# A minibinder against a gammaproteobacterial lysozyme

The surface covered by the binder lay across one helix of a lysozyme from Gammaproteobacteria and the loops around it. It mixed an exposed tryptophan and methionine with polar side chains and accessible backbone. The 66-residue binder met it with an N-terminal loop and two helices.

Target sequence: MRNIDTLIIHCSATPPNMDIGVTQIRDWHVNGNGWSDVGYHYVIRRNGSVEQGRPVERSGAHARGHNAASIAACLVGGVDGNQHPVSNFTKAQWSSLSALVDEILQDHGPLRVIGHRDVDPGKSCPCFDVGAWHGQA

Starting binder: MYEMWDDMFGNLDPEQVRKKLRWFIRFSKKNMTLDDAKKYFEYIYRKYGYKNKDIFKEKFKELLRR

Folding the sequences together gives this model.
Amino acid sequence: MRNIDTLIIHCSATPPNMDIGVTQIRDWHVNGNGWSDVGYHYVIRRNGSVEQGRPVERSGAHARGHNAASIAACLVGGVDGNQHPVSNFTKAQWSSLSALVDEILQDHGPLRVIGHRDVDPGKSCPCFDVGAWHGQA
Amino acid sequence: MYEMWDDMFGNLDPEQVRKKLRWFIRFSKKNMTLDDAKKYFEYIYRKYGYKNKDIFKEKFKELLRR
Repeated sequence: MRNIDTLIIHCSATPPNMDIGVTQIRDWHVNGNGWSDVGYHYVIRRNGSVEQGRPVERSGAHARGHNAASIAACLVGGVDGNQHPVSNFTKAQWSSLSALVDEILQDHGPLRVIGHRDVDPGKSCPCFDVGAWHGQA
Repeated sequence: MYEMWDDMFGNLDPEQVRKKLRWFIRFSKKNMTLDDAKKYFEYIYRKYGYKNKDIFKEKFKELLRR
């Protein structure tokens, strides 16, 4: 088992009416980008359904330089109808994210829980402050 | 914020660009409105379209016909 020390939260950068999940994101990463599998370990659909992506045993493809030691979870959403970054996740998604983070921390022990923008300056993904969100619990 | 889109088109030869745009048209027909597809296409074109302009023009016409 690879050594995991970080959980990185992403968004798909899709508008609210684009209701996609792991099947569509896998299509994108495999057939669009040419990767071997979806880059995220988990995808949270607009309705809150948590779908499994790449097996956690494998390194993801989601944050250059950070894939080997991290788990990635992606919230579907994160832009408005004009492709501007916005925190527009549903109540169901927030509930599912909280439960998923708790489960991952139970399974893997303490991890840094951060957003993509915390390791990639200049990015807005996932369009909210993950550390502040997680710390308010 | 365009993380899923940003890495697709950098430093590709013309046939790879054509292949990826063909994939995008198919993907967009299944998963998004024409208006959203046009907005994503325009973003991709603005960032990468200074190369392979004829391919992008051809594929935009194809997108509109989807």

All structures and outcomes here reflect how a prediction model saw the interface, and none was measured at the bench.

## The binder's helices and N-terminal loop

Step 1 changed asparagine 31 to serine in the first helix and aspartate 36 to leucine in the second, and predicted affinity rose. Asp36 had only grazed the target, whereas leucine settled against its Pro15 and Met18, a natural nonpolar match. Ser31 loosened the contact with target Ile20. Elsewhere, binder Met1 gained hydrogen bonds to target Gln83, while Tyr40 lost one to target Ala13. Leucine looked the likelier contributor, though it was not tested alone. Both mutations were carried forward.

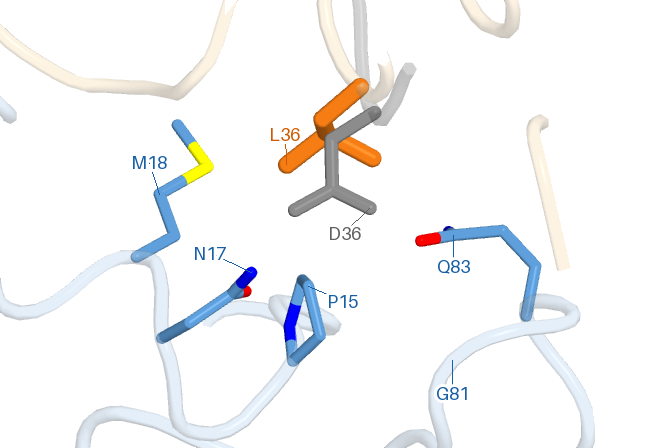
Aspartate 36 to leucine near target Pro15 and Met18, with the old side chain gray, the new one orange and target residues blue. Here and below, any dashes link polar atoms that lie close in one sampled model; the description keeps to bonds found in a majority of the models.

Step 2 combined methionine 1 to lysine, tyrosine 2 to threonine and phenylalanine 27 to histidine. Predicted affinity fell sharply, and the model could no longer place the binder reliably. Met1 had nestled among target Ala13, Val79, Pro85, Cys125 and Cys127, Tyr2 had lain against Gln83, and Phe27 had covered Met18, Gln24 and Trp28. All three replacements were more polar or smaller, probably poor substitutes for that packing.

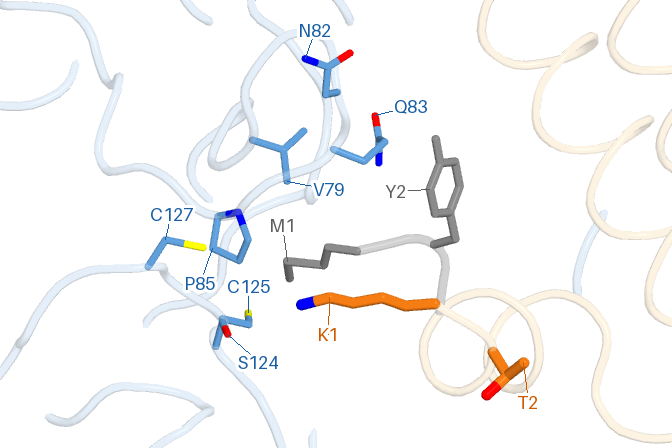
Methionine 1 to lysine and tyrosine 2 to threonine, overlaid on the earlier pose near target Val79, Gln83 and Pro85.

Tyrosine 40 to valine, alone in step 3, was expected to hurt badly. From the second helix, the tyrosine had both leaned on target Gln83 and hydrogen-bonded to it. Valine has neither the reach nor the hydroxyl, which plausibly explained why no dependable complex emerged.

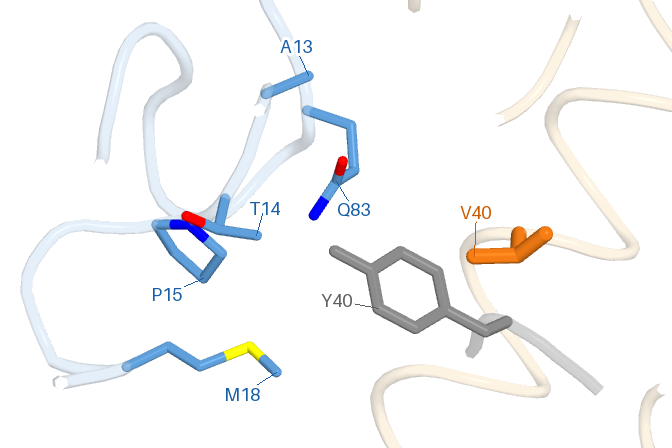
Tyrosine 40 to valine beside target Ala13, Pro15 and Gln83.

In step 4, methionine 1 to proline, lysine 20 to tyrosine and phenylalanine 27 to leucine sent predicted affinity far down. Proline could hardly fill Met1's pocket, and leucine offered target Trp28 no aromatic face. In the first helix, tyrosine removed the amine that had hydrogen-bonded to the backbone of target Gly32. Any of these might have left the pose as uncertain as it was.

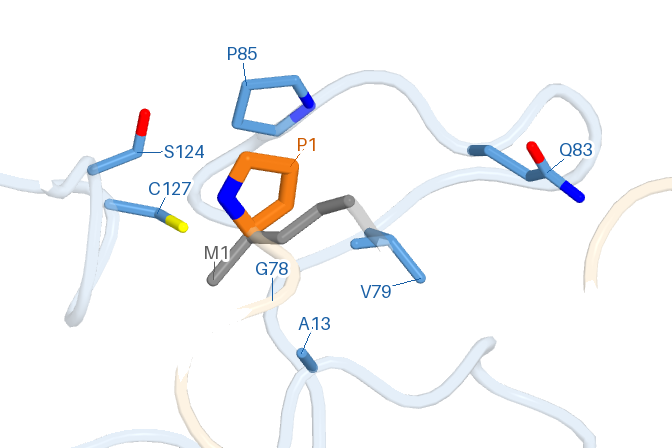
Methionine 1 to proline among target Ala13, Val79, Pro85 and Cys127.

Step 5 tried glutamate 3 to aspartate, lysine 20 to tyrosine and arginine 26 to lysine, with a large predicted loss of affinity. Glu3 had only brushed target Lys123, and Arg26, in the first helix, had formed a salt bridge with Asp27. Both replacements kept their charge, so suspicion for the unresolved pose fell mainly on losing Lys20's bond to target Gly32.

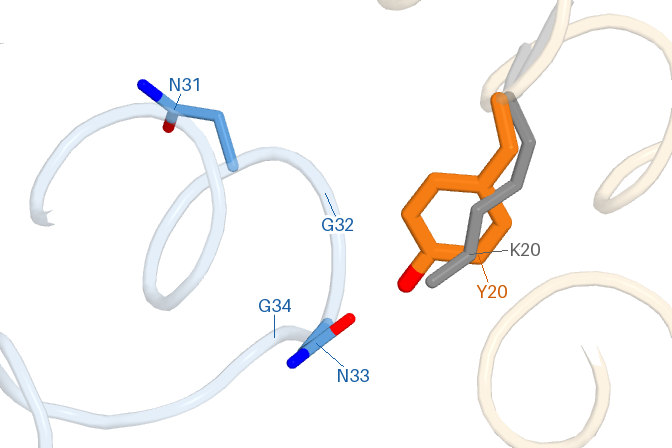
Lysine 20 to tyrosine, overlaid on the earlier pose beside target Gly32 and Asn33.

Methionine 32 to leucine and tyrosine 40 to aspartate, paired in step 6, were expected to do severe harm. No convincing arrangement remained. Met32, in the loop between the helices, had touched target Met18, and leucine at least stayed nonpolar. Aspartate, like valine earlier, was probably too short to replace Tyr40 against target Gln83.

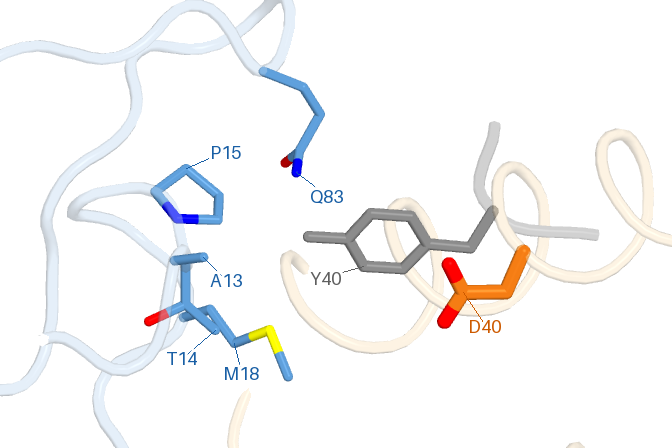
Tyrosine 40 to aspartate, overlaid on the earlier pose near target Pro15 and Gln83.

Predicted affinity dropped steeply in step 7, with lysine 20 to tyrosine and leucine 36 to tyrosine. The amine facing target Gly32 was gone again, and a bulky ring replaced the leucine fitted against Pro15 and Met18. The docking became unreliable, and the two effects could not be separated.

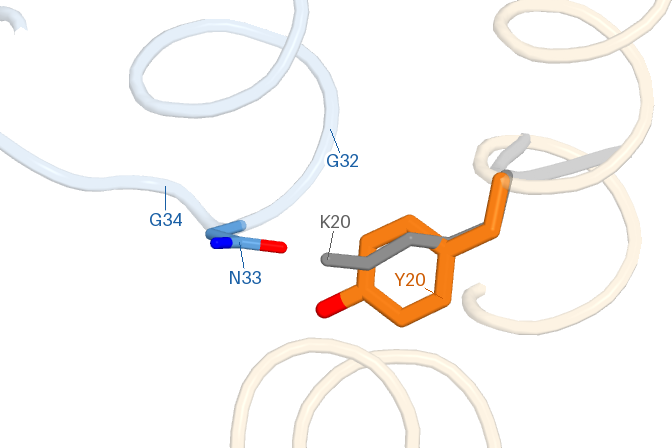
Lysine 20 to tyrosine, overlaid on the earlier pose near target Gly32, Asn33 and Gly34.

Step 8 took glutamate 3 to glutamine and leucine 36 to aspartate, and was expected to hurt greatly. It neutralized a charge near target Lys123 and removed the nonpolar cover from Pro15 and Met18. Yet the starting binder had docked with Asp36, so that reversal alone did not fully explain the loss of a trustworthy pose.

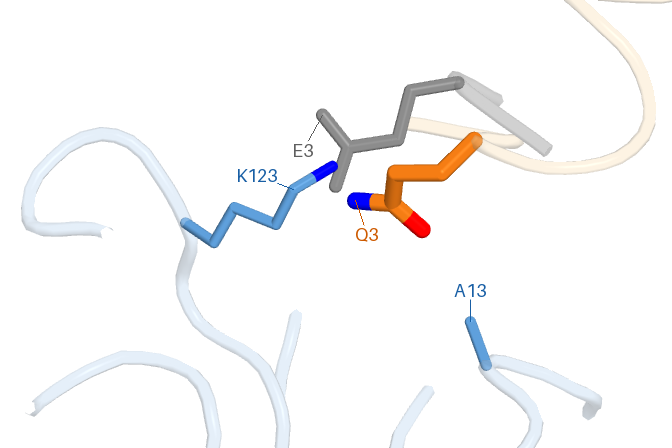
Glutamate 3 to glutamine, overlaid on the earlier pose near target Ala13 and Lys123.

With tryptophan 5 to isoleucine, lysine 20 to threonine and arginine 26 to tyrosine, step 9 brought a large fall in predicted affinity. Neither residue at position 5 held a steady contact. Thr20 no longer reached target Gly32, and Tyr26 merely skimmed Asp27 in place of the salt bridge. Binder Met1 also rearranged, leaving target Val79 and touching Met18, so the damage may have been spread over several sites.

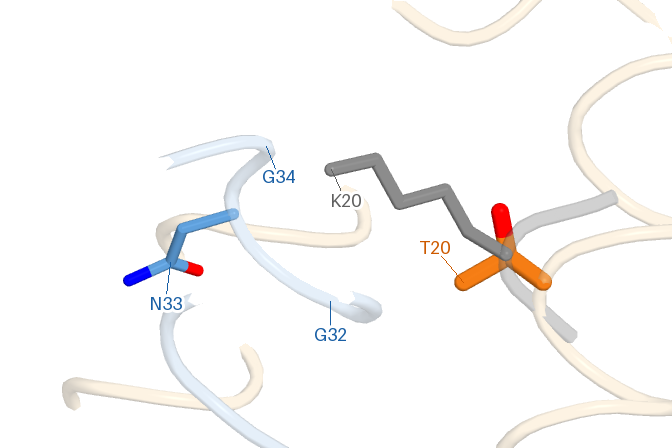
Lysine 20 to threonine opposite target Gly32, Asn33 and Gly34.

Step 10 introduced threonine 33 to tyrosine and leucine 36 to tryptophan, and predicted affinity fell a long way. Locally the contacts looked attractive. Tyr33, between the helices, went from grazing target Asn17 to lying against Met18 and Ile20. Trp36 spread across target Thr14, Pro15, Met18 and Trp28 and hydrogen-bonded to the Ala13 backbone. But the binder shifted, and Met1 lost its hydrogen bonds to target Gln83. The added bulk seemed to have been accommodated at the expense of the overall fit.

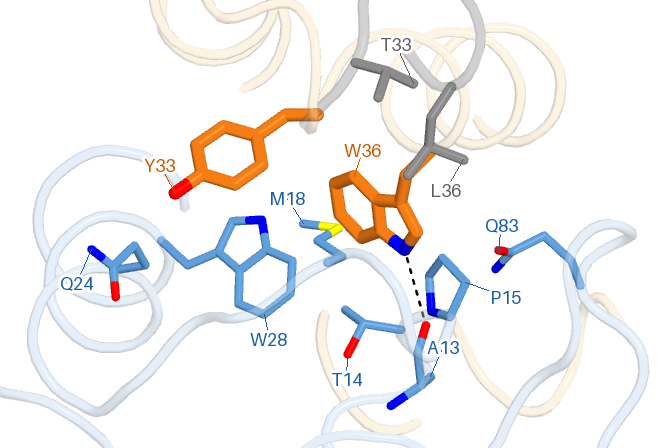
Leucine 36 to tryptophan and threonine 33 to tyrosine near target Pro15, Met18 and Trp28.

## The loop beside target Ala13 and Lys123

Methionine 4 to tyrosine, the only mutation in step 11, was expected to hurt severely. The flexible methionine had lain against target Ala13 and Trp28. A rigid ring tipped with a hydroxyl may have been awkward in that space, and the model found no secure placement for the binder.

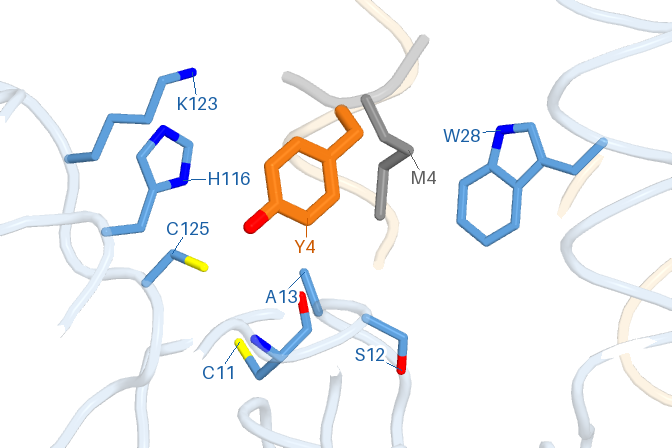
Methionine 4 to tyrosine, overlaid on the earlier pose near target Ser12, Ala13 and Trp28.

Step 12 changed glutamate 3 to arginine and arginine 26 to tyrosine, and predicted affinity fell. Arg3 made closer contact with target Lys123 but brought like charges together. Tyr26 gave up the salt bridge to target Asp27, and Met1 slipped away from Ala13 and Cys127. Repulsion was a reasonable, though unproven, explanation.

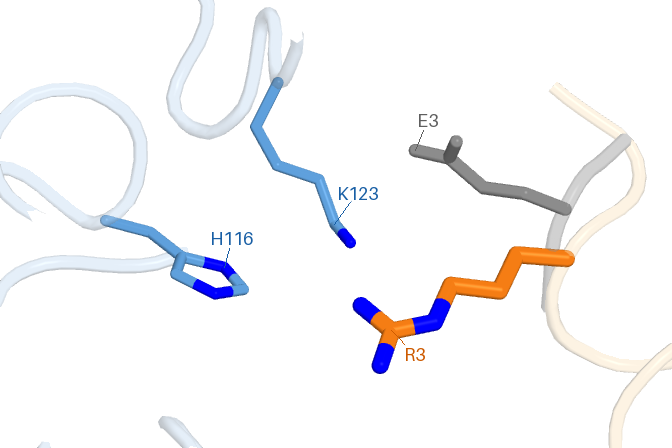
Glutamate 3 to arginine beside target His116 and Lys123.

Glutamate 3 to proline left predicted affinity essentially unchanged in step 13. Proline exchanged a glancing contact with target Lys123 for equally light ones around Ala13 and Trp28, while Met4 lost touch with Ala13. The acidic side chain was apparently dispensable, but the mutation was not kept.

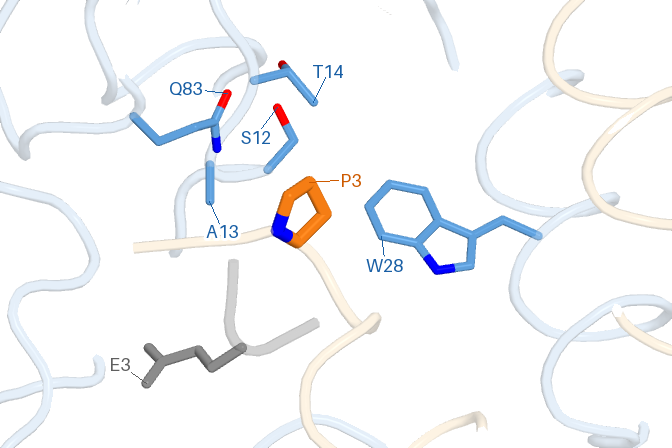
Glutamate 3 to proline near target Ala13, Thr14 and Trp28, with the old binder laid onto the new pose.

## The face around target Trp28

Step 14 combined methionine 4 to phenylalanine, lysine 20 to histidine and tryptophan 23 to methionine, for a steep drop in predicted affinity. Trp23, in the first helix, had hydrogen-bonded to target Asp27 while covering Trp28, Asn31 and Gly32. Methionine could supply neither that donor nor the broad ring. With Lys20 and Met4 also altered, the failure to dock convincingly had several possible causes.

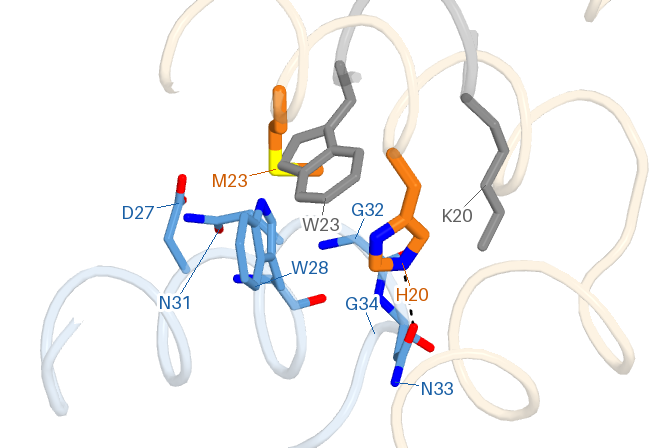
Tryptophan 23 to methionine and lysine 20 to histidine along target Asp27, Trp28, Asn31 and Gly32.

Methionine 4 to valine and tryptophan 23 to valine, in step 15, were expected to weaken binding greatly. Both original side chains had reached target Trp28. Two short, branched replacements probably left it poorly covered and removed the bond to Asp27, and the pose was left in doubt.

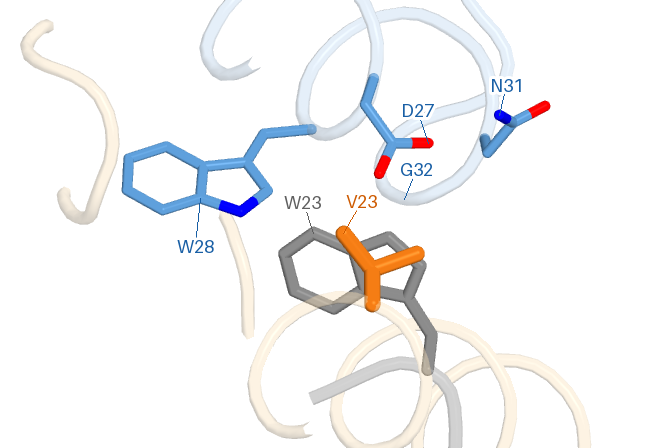
Tryptophan 23 to valine opposite target Asp27, Trp28 and Gly32.

In step 16, phenylalanine 27 to glutamate by itself lowered predicted affinity drastically. A carboxylate replaced the ring that had lain on target Met18, Gln24 and Trp28, close to the acidic Asp27. No credible complex was predicted, consistent with a site that preferred a broad nonpolar face.

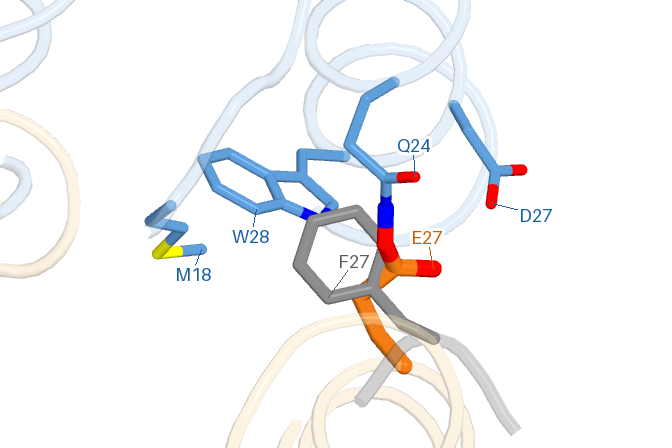
Phenylalanine 27 to glutamate among target Met18, Gln24, Asp27 and Trp28.

## The target loops around Gln83 and Ala13

Lysine 39 to methionine, in step 17, was expected to help. This second-helix residue traded a hydrogen bond to the backbone of target Gly81 for packing against Gln83, although Met4 lost its Ala13 contact. An uncharged side chain of similar length may have been cheaper to take out of water. This became the best design so far.

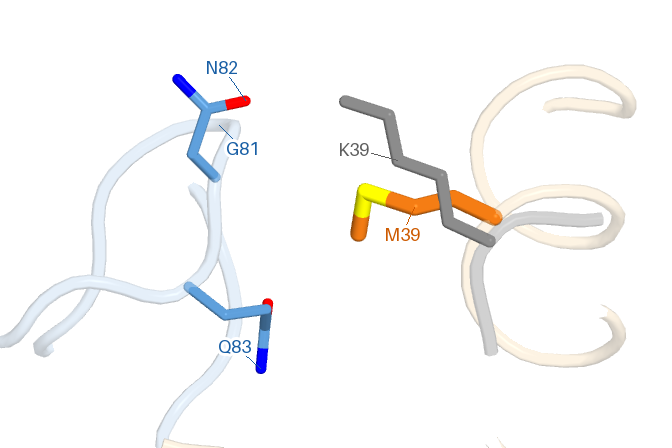
Lysine 39 to methionine beside target Gly81, Asn82 and Gln83.

Step 18 brought methionine 4 to glutamine, arginine 26 to threonine and serine 31 to asparagine, and predicted affinity rose. Glutamine, slender like methionine, kept the contact with target Trp28 and added a hydrogen bond to the Ala13 backbone. The restored Asn31 again rested against target Ile20. Binder Trp5 gained contact with Trp28, and Asp7 with Asn33 and Trp35, while Met39 left Gln83. Thr26 made no steady contact, so the salt bridge was evidently not essential. All three mutations were kept, with the credit undivided.

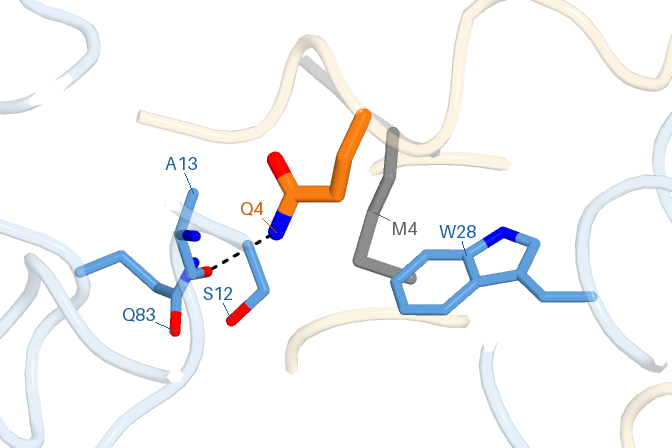
Methionine 4 to glutamine near target Ser12, Ala13 and Trp28.

Step 19, glutamine 4 to phenylalanine with aspartate 7 to glutamate, was expected to hurt. Phenylalanine fitted against target Ser12, Ala13 and Trp28, so a ring could be accommodated here, but it could not make glutamine's hydrogen bond. The longer Glu7 only brushed target Asn33 and Trp35, and binder Trp23 lost some contact with Asp27. Either mutation could have accounted for the decline.

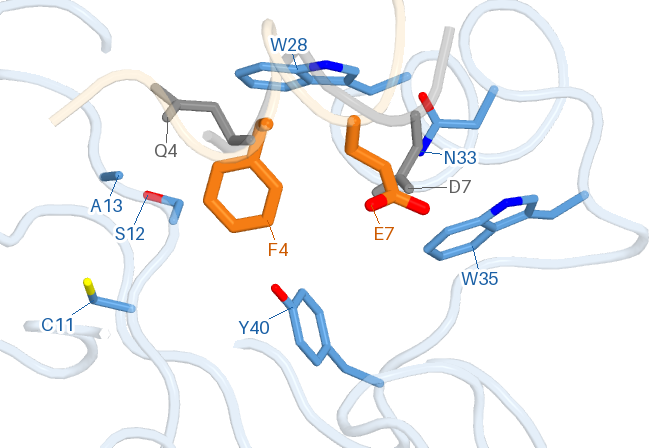
Glutamine 4 to phenylalanine and aspartate 7 to glutamate near target Ala13, Trp28, Asn33 and Trp35.

## What this surface wanted

The best design overall came from step 18, with a confidently modelled interface and far higher predicted affinity than the start. It differed by Gln4, Thr26, Leu36 and Met39.

Final binder: MYEQWDDMFGNLDPEQVRKKLRWFITFSKKNMTLDLAKMYFEYIYRKYGYKNKDIFKEKFKELLRR

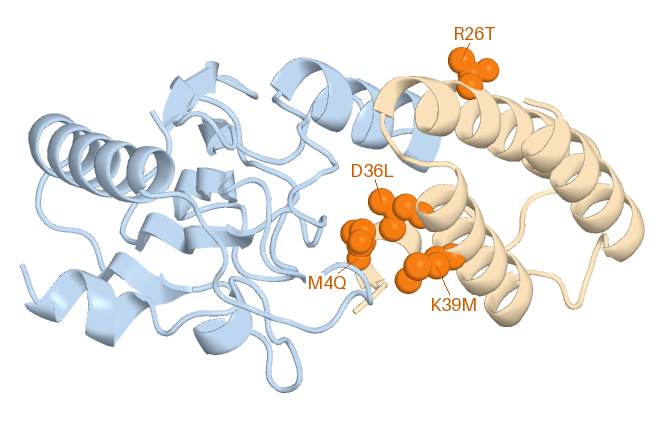
The final complex, with the target pale blue, the binder pale orange and side chains that differ from the start as orange spheres.

The predictions favored aromatic residues at binder positions 27, over target Met18 and Trp28, and 40, where tyrosine also hydrogen-bonded to Gln83. Single mutations supported both. They also favored keeping Met1 in its largely nonpolar pocket, Lys20 at the Gly32 backbone and Trp23 against Asp27 and Trp28, though these were changed only in combinations.

Around that core, the favored side chains were moderate in size: leucine at 36 against target Pro15 and Met18, methionine at 39 beside Asn82, and glutamine at 4 reaching the Ala13 backbone. Positions 3 and 26 could do without their charges. The predictions argued against shrinking the aromatic anchors, putting an acid at 27 or a tyrosine at 4, and, less directly, against large rings at 36 or a positive charge beside target Lys123.